Engineer: The target is a UrcA family protein from Burkholderiales, possibly just one domain of it: MKHFFLFCAGLVMTGTLLAPGAGHAQGMPGAGSYSLKTVEAIPIPRDEHLKLWREVALKQCTDARKRFNLAPDQCLQVIAAKADACSVKLAPETPEMVRTTAAAKDVGRKYLHCAVPYYFCKGVEVKSEVEVLAQCK

The starting design is an antibody Fv: VH: EVQLQQSGAELVKPGASVKLSCTSSGFTYTSYVTQWVKQRPEEGLEWIGRIVSYNGEAKYDPKFQGKATITVDTSSNTAYLQLNSLTSEDTALYYCTRFPYLFSHGLEYWGQGTLVTVSA VL: DIQMTQSPASLSASVGETVTITCRASGNDSSVFSWFQQKQGKSPQLLVYSADELADGVPSRFSGSGSGTQYSLKINSLQPEDFGTYYCQHMSTQTSTFGGGTKLEIK

The predicted pose of the binder on its target:
Amino acid sequence: MKHFFLFCAGLVMTGTLLAPGAGHAQGMPGAGSYSLKTVEAIPIPRDEHLKLWREVALKQCTDARKRFNLAPDQCLQVIAAKADACSVKLAPETPEMVRTTAAAKDVGRKYLHCAVPYYFCKGVEVKSEVEVLAQCK
Amino acid sequence: EVQLQQSGAELVKPGASVKLSCTSSGFTYTSYVTQWVKQRPEEGLEWIGRIVSYNGEAKYDPKFQGKATITVDTSSNTAYLQLNSLTSEDTALYYCTRFPYLFSHGLEYWGQGTLVTVSA
Amino acid sequence: DIQMTQSPASLSASVGETVTITCRASGNDSSVFSWFQQKQGKSPQLLVYSADELADGVPSRFSGSGSGTQYSLKINSLQPEDFGTYYCQHMSTQTSTFGGGTKLEIK
């Protein structure tokens, strides 16, 4: 089997609505879990690079109920809105042409931290495992 | 799962043209690179060229300049290779391969190959 | 354009041996370098990308190294399933080139 789960390092413990995040604080897999070699050979414009990270952020909604305690359509709406704002915020910090793996990874790390929420409890975003334990029960 | 499905085998006359297709499924990134690779029977791999999805820019090995034309239709997730003025030297297996600008560790996708036979 | 010289063109080795395949580029440029294995009748499969990063599912007995104009693929403790043809690939902004291939046969 040559395929590798894009999110196989899914660090969020599977949670039901009753036991979210049991055992771990889960972080988003970082930009370093992706190969970015293409930019070294074929540089990519700023806007296209940010669009790729937006696509990565939205893919987190594949497991929306487990990862964020959101319905799939709610997840897409939340992350799309965050990603749009994050694209605006990160554009000045992103090279006009992304030419190096280091630059690509740096942008990706910042983008995913900005656009992907940690979790939701009763419709309210929480930012840490401490908040999950305090607010989801 | 990502798959690249290539069009079926071609039997063509010398001097004709052929257009091969390569369609992806399960591939959701909008910026990627598609390459075409030639392999004659019992021979090595030859890079024909590549195309970038977001602007349609193609580059070719000088050996294939004028022989090959690579295009992409992003709305159908299909890349094409057109080969012109076919000769017996063009009889080969033609692979498409695709990789995104952001691809998961270890995944570069290859089609199953399309055999083109140029017969006198 | 850059020419790739891959050596050896063919190689016979016994199970358990360590083998090394090399590729040399004719010039210096900024590039991405990869190694592929092709078994008879199959599409090539990626083994190593970015010179030294193993593809998912590739056994740890494979390793890639190199930079600039010299690159190597090393197979430790050769196994029967490792026979086949190995190719290097160099990719730059304008072009890409495959090495001529190394046919690895197990004694």
């Amino acid at each position: 089997m040559k395929h590798f789960f894009l999110f196989c390092a899914g660090l969020v413990m599977t949670g039901t609505l009753l036991a979210p995040g049991a055992g771990h604080a889960q972080g988003m897999p970082g930009a370093g879990s992706y190969s970015l070699k293409t930019v070294e050979a074929i540089p990519i414009p700023r806007d296209e690079h940010l669009k790729l990270w937006r696509e990565v952020a939205l893919k987190q909604c594949t497991d929306a109920r487990k990862r964020f305690n959101l319905a799939p359509d709610q997840c897409l709406q939340v992350i799309a809105a965050k990603a749009d704002a994050c694209s605006v915020k990160l554009a000045p910090e992103t090279p006009e042409m992304v030419r190096t793996t280091a630059a690509a990874k740096d942008v990706g790390r910042k983008y995913l931290h900005c656009a992907v929420p940690y979790y939701f409890c009763k419709g309210v975003e929480v930012k840490s495992e401490v908040e999950v334990l305090a607010q989801c029960k | 799962e990502v798959q690249l499905q290539q069009s079926g085998a071609e039997l063509v006359k010398p001097g004709a043209s052929v257009k091969l297709s390569c369609t992806s499924s399960g591939f959701t990134y909008t910026s990627y690179v598609t390459q075409w690779v030639k392999q004659r029977p019992e021979e090595g791999l030859e890079w024909i060229g590549r195309i970038v999805s977001y602007n349609g820019e193609a580059k070719y090995d000088p050996k294939f300049q004028g022989k090959a034309t690579i295009t992409v239709d992003t709305s159908s997730n299909t890349a094409y290779l057109q080969l012109n003025s076919l000769t017996s030297e063009d009889t080969a297996l033609y692979y498409c391969t695709r990789f995104p600008y952001l691809f998961s560790h270890g995944l570069e996708y290859w089609g199953q190959g399309t055999l083109v036979t140029v017969s006198a | 354009d850059i020419q790739m010289t891959q050596s050896p063109a063919s190689l016979s080795a016994s199970v358990g041996e360590t083998v090394t395949i090399t590729c040399r580029a004719s010039g210096n440029d900024s590039s991405v370098f990869s190694w592929f294995q092709q078994k008879q009748g199959k599409s090539p499969q990626l083994l190593v990308y970015s010179a030294d990063e193993l593809a998912d599912g590739v056994p740890s007995r494979f390793s890639g190294s190199g930079s600039g104009t010299q690159y190597s693929l090393k197979i430790n403790s050769l196994q029967p399933e490792d026979f086949g043809t190995y190719y290097c690939q160099h990719m730059s902004t304008q072009t890409s080139t495959f090495g001529g291939g190394t046919k690895l046969e197990i004694k």

How does it sit?

Analyst: All structures and outcomes here are computed predictions, not measurements. Numbering is sequential along each chain; binder residues carry VH or VL, and unlabelled ones are the target's. CDR-H3 lies centrally, with VH Y101 against T38, V39, I42, I44 and L52, and VH L102 against Y34, L36, W53 and V56. CDR-H1 hydrogen-bonds to E48, E55 and K59, while VL meets S35, K37 and A41.

Engineer: The first trial changes VH L to M at position 102 and VL T to V at position 93, where threonine hydrogen-bonds to the A41 backbone. What happens?

Analyst: Predicted binding is weaker. VH M102 adds L52, and VL V93 keeps the backbone-to-backbone bond and reaches P43. However, valine lacks threonine's hydroxyl, and VH Y101 loses its bond to the I42 backbone. Those polar losses may outweigh the added packing.

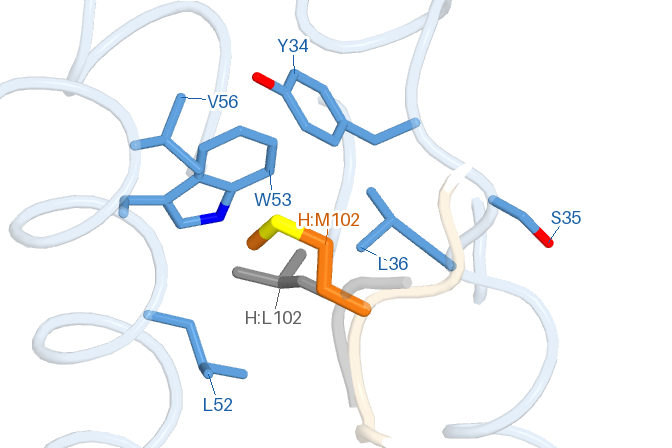
VH L to M at position 102 near Y34, L36, L52 and W53, with the old side chain gray, the new orange and target residues blue. These views use one predicted model apiece and draw its polar contacts as dashes; the text counts only contacts that most of the models share.

Engineer: Back on the parent, our best design so far, what about VH G to P at position 106 and VL S to G at position 34? Neither touches the target steadily.

Analyst: The modelled interaction is about unchanged, so the parent stays. Both positions remain out of contact. VL E53 gains a hydrogen bond to S35 while VL T93 loses one to A41, perhaps an even trade.

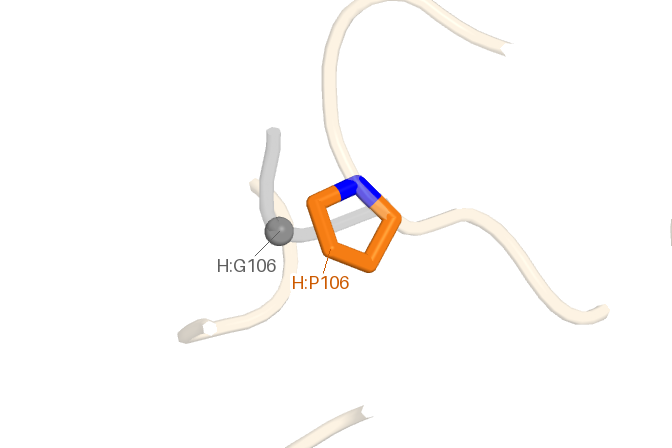
VH G to P at position 106, with no target residue close enough to draw.

Engineer: Consider VH T to R at position 30 and VL V to G at position 32. The threonine hydrogen-bonds to E55; the valine rests against K37 and A41.

Analyst: That is computed to be highly unfavorable, and no reliable pose emerges. Losing a short hydrogen-bonding side chain and a nonpolar contact together may unseat the antibody.

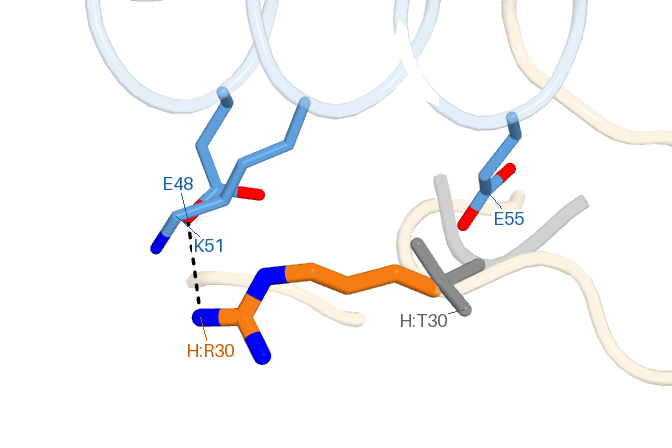
VH T to R at position 30, near E48, K51 and E55.

Engineer: In VH, take V to M at position 52, F to M at position 99 and Y to S at position 101. The originals respectively graze I42, contact T38 and cover T38, V39, I42, I44 and L52.

Analyst: Predicted binding is far weaker, again without a dependable pose. I suspect serine is too small to replace tyrosine's ring, though no mutation is isolated.

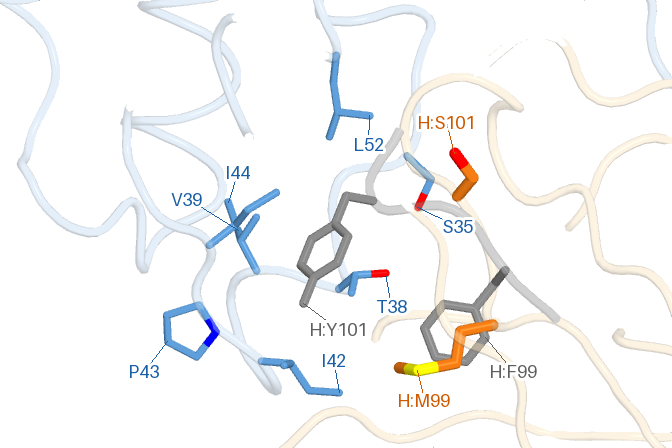
VH Y to S at position 101 and F to M at position 99, overlaid on the earlier pose near T38, V39 and I42.

Engineer: Now VH Y to W at position 54, L to M at position 102 and S to L at position 104, plus VL S to V at position 50. VH Y54 contacts P45 and E48, VH L102 occupies its hydrophobic patch, VH S104 brushes Y34, and VL S50 brushes K37.

Analyst: The modelled interaction gets stronger, making this the parent. The pose shifts, and VH W54 adds I42 and I44, which plausibly suit its broader ring. VH M102 meets L36, L52 and W53, VH L104 grazes S33 and Y34, and VL V50 leans on K37. The credit can't be divided.

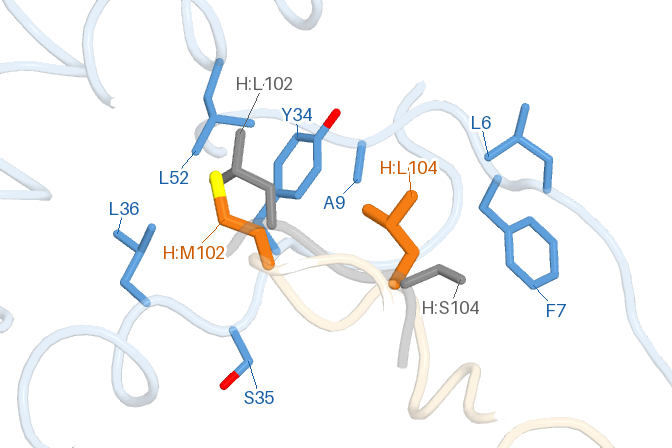
VH L to M at position 102 and S to L at position 104, near Y34, L36 and L52.

Engineer: What about VH F to A at position 103 and G to Y at position 106? The phenylalanine now only skims S33, Y34 and S35; the glycine has no steady contact.

Analyst: The pair is computed to be favorable and carries forward. With another shift in pose, VH A103 forms a backbone hydrogen bond with S35, VH L104 settles against P29 and S33, and VH Y106 lightly touches S35 and T38. The loop may simply seat better.

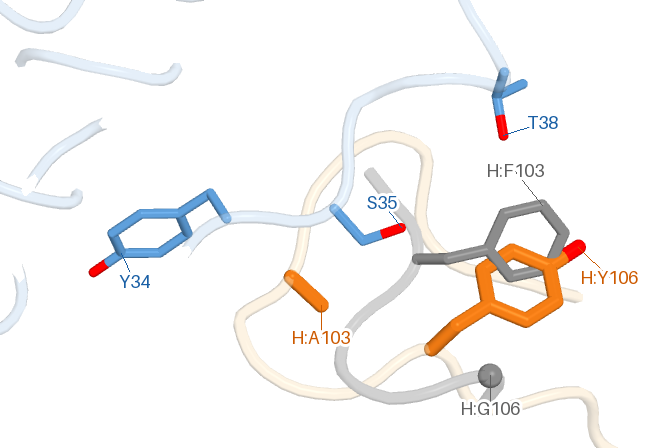
VH F to A at position 103 and G to Y at position 106 near Y34, S35 and T38, with the old binder overlaid on the new pose.

Engineer: Suppose we change VH A to P at position 103, whose backbone bonds to S35, and VL V to L at position 50, which contacts K37.

Analyst: Predicted binding is much weaker. Both interactions persist, and proline even adds packing against S35, so the contacts don't explain it.

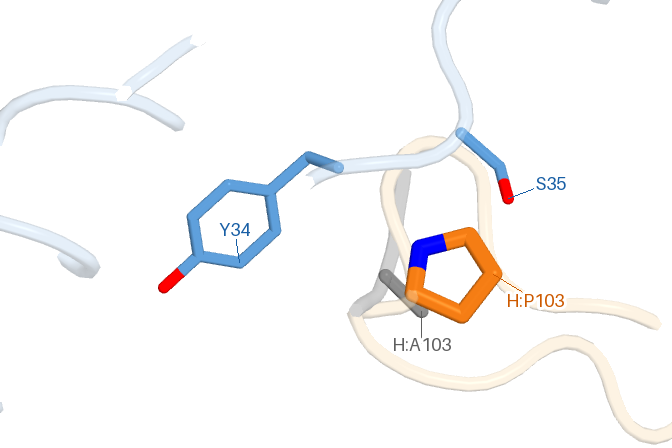
VH A to P at position 103, beside Y34 and S35.

Engineer: Next come VH Y to L at position 101 and Y to F at position 106, with VL Y to L at position 49 and T to I at position 93. VH Y101 spans T38, V39, I42 and I44, VH Y106 skims S35 and T38, VL Y49 skims S35, and VL T93 holds A41.

Analyst: The modelled interaction gets far weaker. VH L101 retains only I44 and cannot bond to the I42 backbone as tyrosine does, which is the likeliest cost. Gains elsewhere, including VH F106 against S35 and T38 and VL I93 against P43, apparently don't compensate.

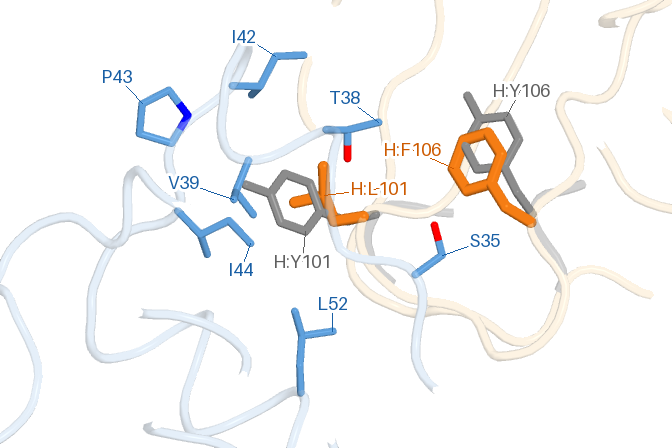
VH Y to L at position 101 and Y to F at position 106, near S35, T38, I42 and I44.

Engineer: How about VH F to P at position 99 and L to W at position 104, with VL V to L at position 32 and Y to W at position 49? These currently touch, in order, T38; P29, S33 and Y34; A41; and, faintly, S35.

Analyst: This set is computed to be very unfavorable. The larger VL residues add packing, but VH P99 loses contact, VH W104 moves to V56 and K59, and VH T30 releases E55. Those rearrangements probably cost more than VL gains.

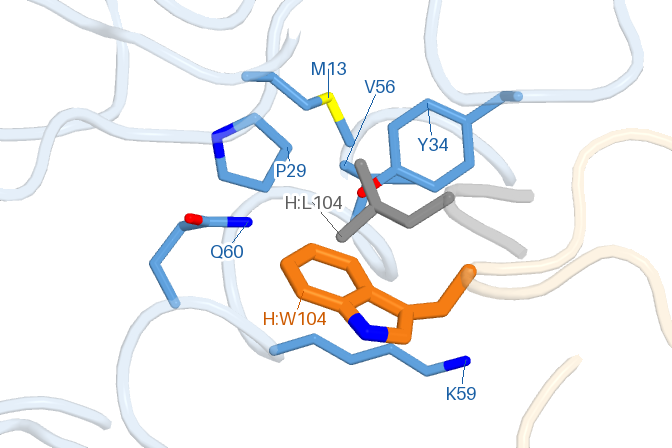
VH L to W at position 104 near P29, Y34, V56 and K59, with the old binder overlaid on the new pose.

Engineer: And VH T to S at position 30, R to K at position 50 and L to F at position 104? The originals meet E55, I42 and the P29, S33, Y34 patch, respectively.

Analyst: Conservative as they look, predicted binding is much weaker. VH S30 keeps the E55 hydrogen bond without the packing, VH K50 still meets I42, and VH F104 misses P29. Shape may matter, but these small losses hardly explain so large a drop.

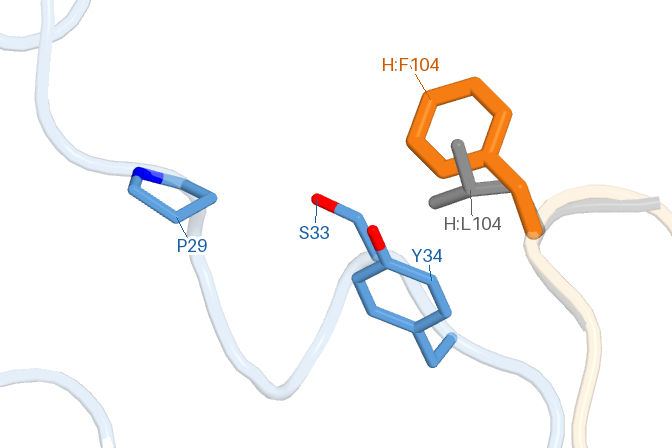
VH L to F at position 104, near P29, S33 and Y34.

Engineer: Take VH V to M at position 52, W to L at position 54 and L to M at position 104, plus VL S to V at position 92. VH V52 grazes I42, VH W54 covers I42, I44, P45 and E48, VH L104 holds its patch, and VL S92 grazes A41.

Analyst: Here the modelled interaction gets much weaker. VH M52 packs against I42, but VH L54 keeps only E48, VH M104 drops S33, and VH S31 loses E48 and L52. Leucine likely cannot cover the surface that tryptophan does.

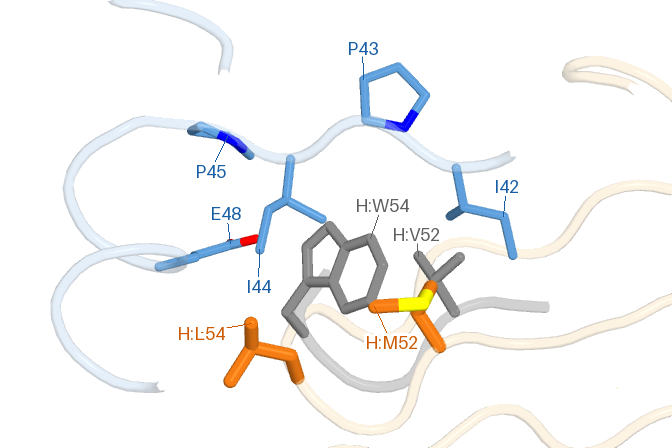
VH W to L at position 54 and V to M at position 52, near I42, I44, P45 and E48.

Engineer: What follows from VH T to Y at position 30 and M to L at position 102, with VL S to W at position 92? VH T30 bonds to E55, VH M102 contacts Y34, L36, L52 and W53, and VL S92 brushes A41.

Analyst: The combination is computed to be unfavorable. VH L102 keeps methionine's partners, and VL W92 still only brushes A41. VH Y30 lies against K51, L52 and E55, but the hydrogen bonds from VH T30 to E55 and VH S31 to E48 disappear, a plausible cause.

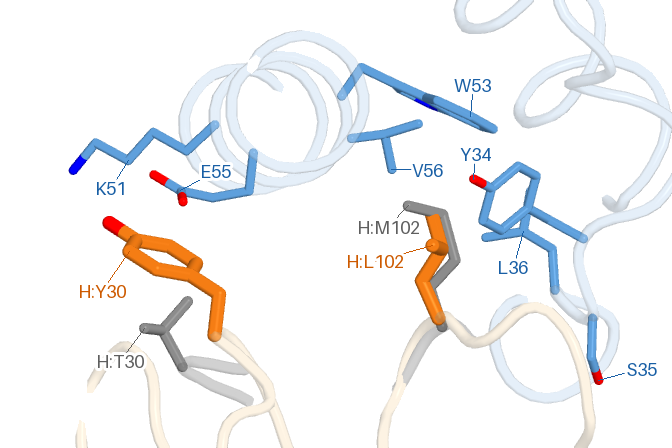
VH M to L at position 102 and T to Y at position 30, near Y34, L36, K51 and E55.

Engineer: Within CDR-H3, consider M to L at position 102, A to F at position 103 and L to N at position 104. These hold the patch around W53, the S35 backbone and the patch around P29, respectively.

Analyst: Predicted binding is weaker. VH F103 takes over the W53 patch, leaving VH L102 just grazing S35, while polar VH N104 keeps only Y34. The loop seems to swap one hydrophobic anchor for another while surrendering P29 and S33.

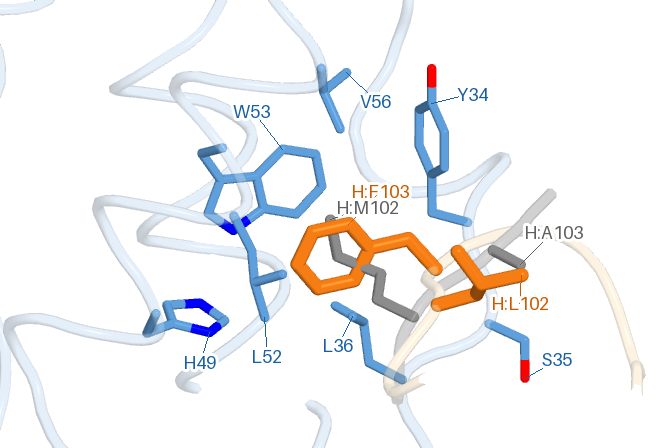
VH A to F at position 103 and M to L at position 102, near Y34, L36, L52 and W53.

Engineer: What of VH V to P at position 33 and Y to M at position 101? Both originals contact I42, the tyrosine also T38, V39 and I44.

Analyst: The modelled interaction gets far weaker. VH P33 keeps I42, but VH M101 makes only a backbone bond to T38. The pose shifts and VH T30 loses E55, again suggesting that tyrosine anchors the site.

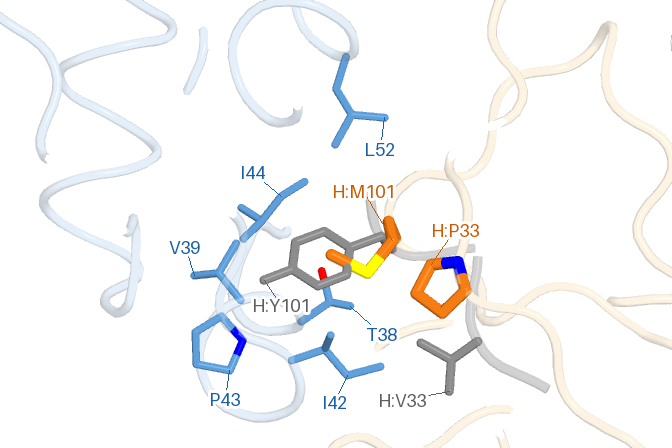
VH Y to M at position 101 and V to P at position 33, near T38, V39, I42 and I44.

Engineer: Consider VH V to T at position 52 and Y to F at position 106, plus VL V to S at position 50. VH V52 skims I42, VH Y106 skims S35 and T38, and VL V50 contacts K37.

Analyst: Predicted binding is stronger, and this becomes the parent. VH T52 still skims I42, VH F106 packs against S35, and VL S50 keeps K37. VL D52 gains a salt bridge to K37, and VL S30 bonds to the E40 backbone. These polar gains may help, though no single mutation earns the credit.

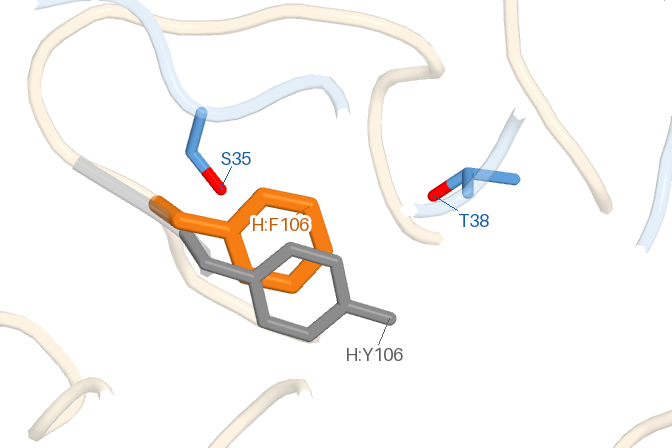
VH Y to F at position 106, near S35 and T38.

Engineer: Which design is best overall?

Analyst: That one, with a confidently modelled interface and far stronger predicted binding than the start. It carries VH T52, W54, M102, A103, L104 and F106, with VL back at its original sequence: VH: EVQLQQSGAELVKPGASVKLSCTSSGFTYTSYVTQWVKQRPEEGLEWIGRITSWNGEAKYDPKFQGKATITVDTSSNTAYLQLNSLTSEDTALYYCTRFPYMALHFLEYWGQGTLVTVSA VL: DIQMTQSPASLSASVGETVTITCRASGNDSSVFSWFQQKQGKSPQLLVYSADELADGVPSRFSGSGSGTQYSLKINSLQPEDFGTYYCQHMSTQTSTFGGGTKLEIK

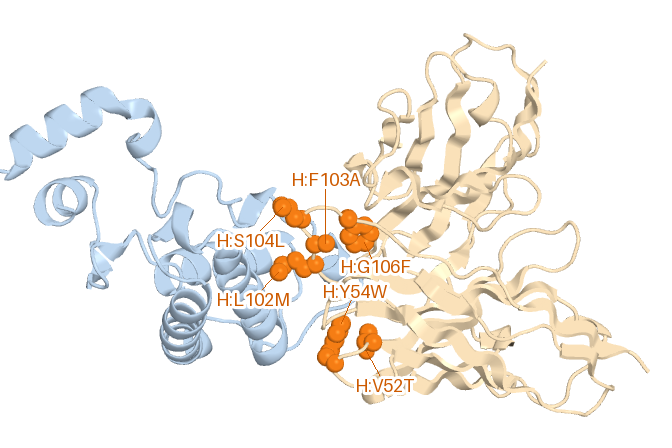
The final complex, with the target pale blue, the binder pale orange and side chains that differ from the start as orange spheres.

Engineer: So what does this target want?

Analyst: The predictions favor a hydrophobic center with a polar rim. VH Y101 supplies both a ring and a hydrogen bond at I42, beside the broad aromatic VH W54. VH M102 and L104 suit the nonpolar patches around W53 and P29, while small VH A103 bonds to the S35 backbone and VH F106 packs alongside. At the rim, they favor short hydroxyl side chains at VH T30 and S31 for E55 and E48, VL T93 against A41, and acidic VL D52 facing K37.

They argue against replacing VH Y101, T30 or L104, shrinking VH W54, or adding bulk at the expense of hydrogen bonds. Because the mutations come in groups, each of these preferences remains an inference.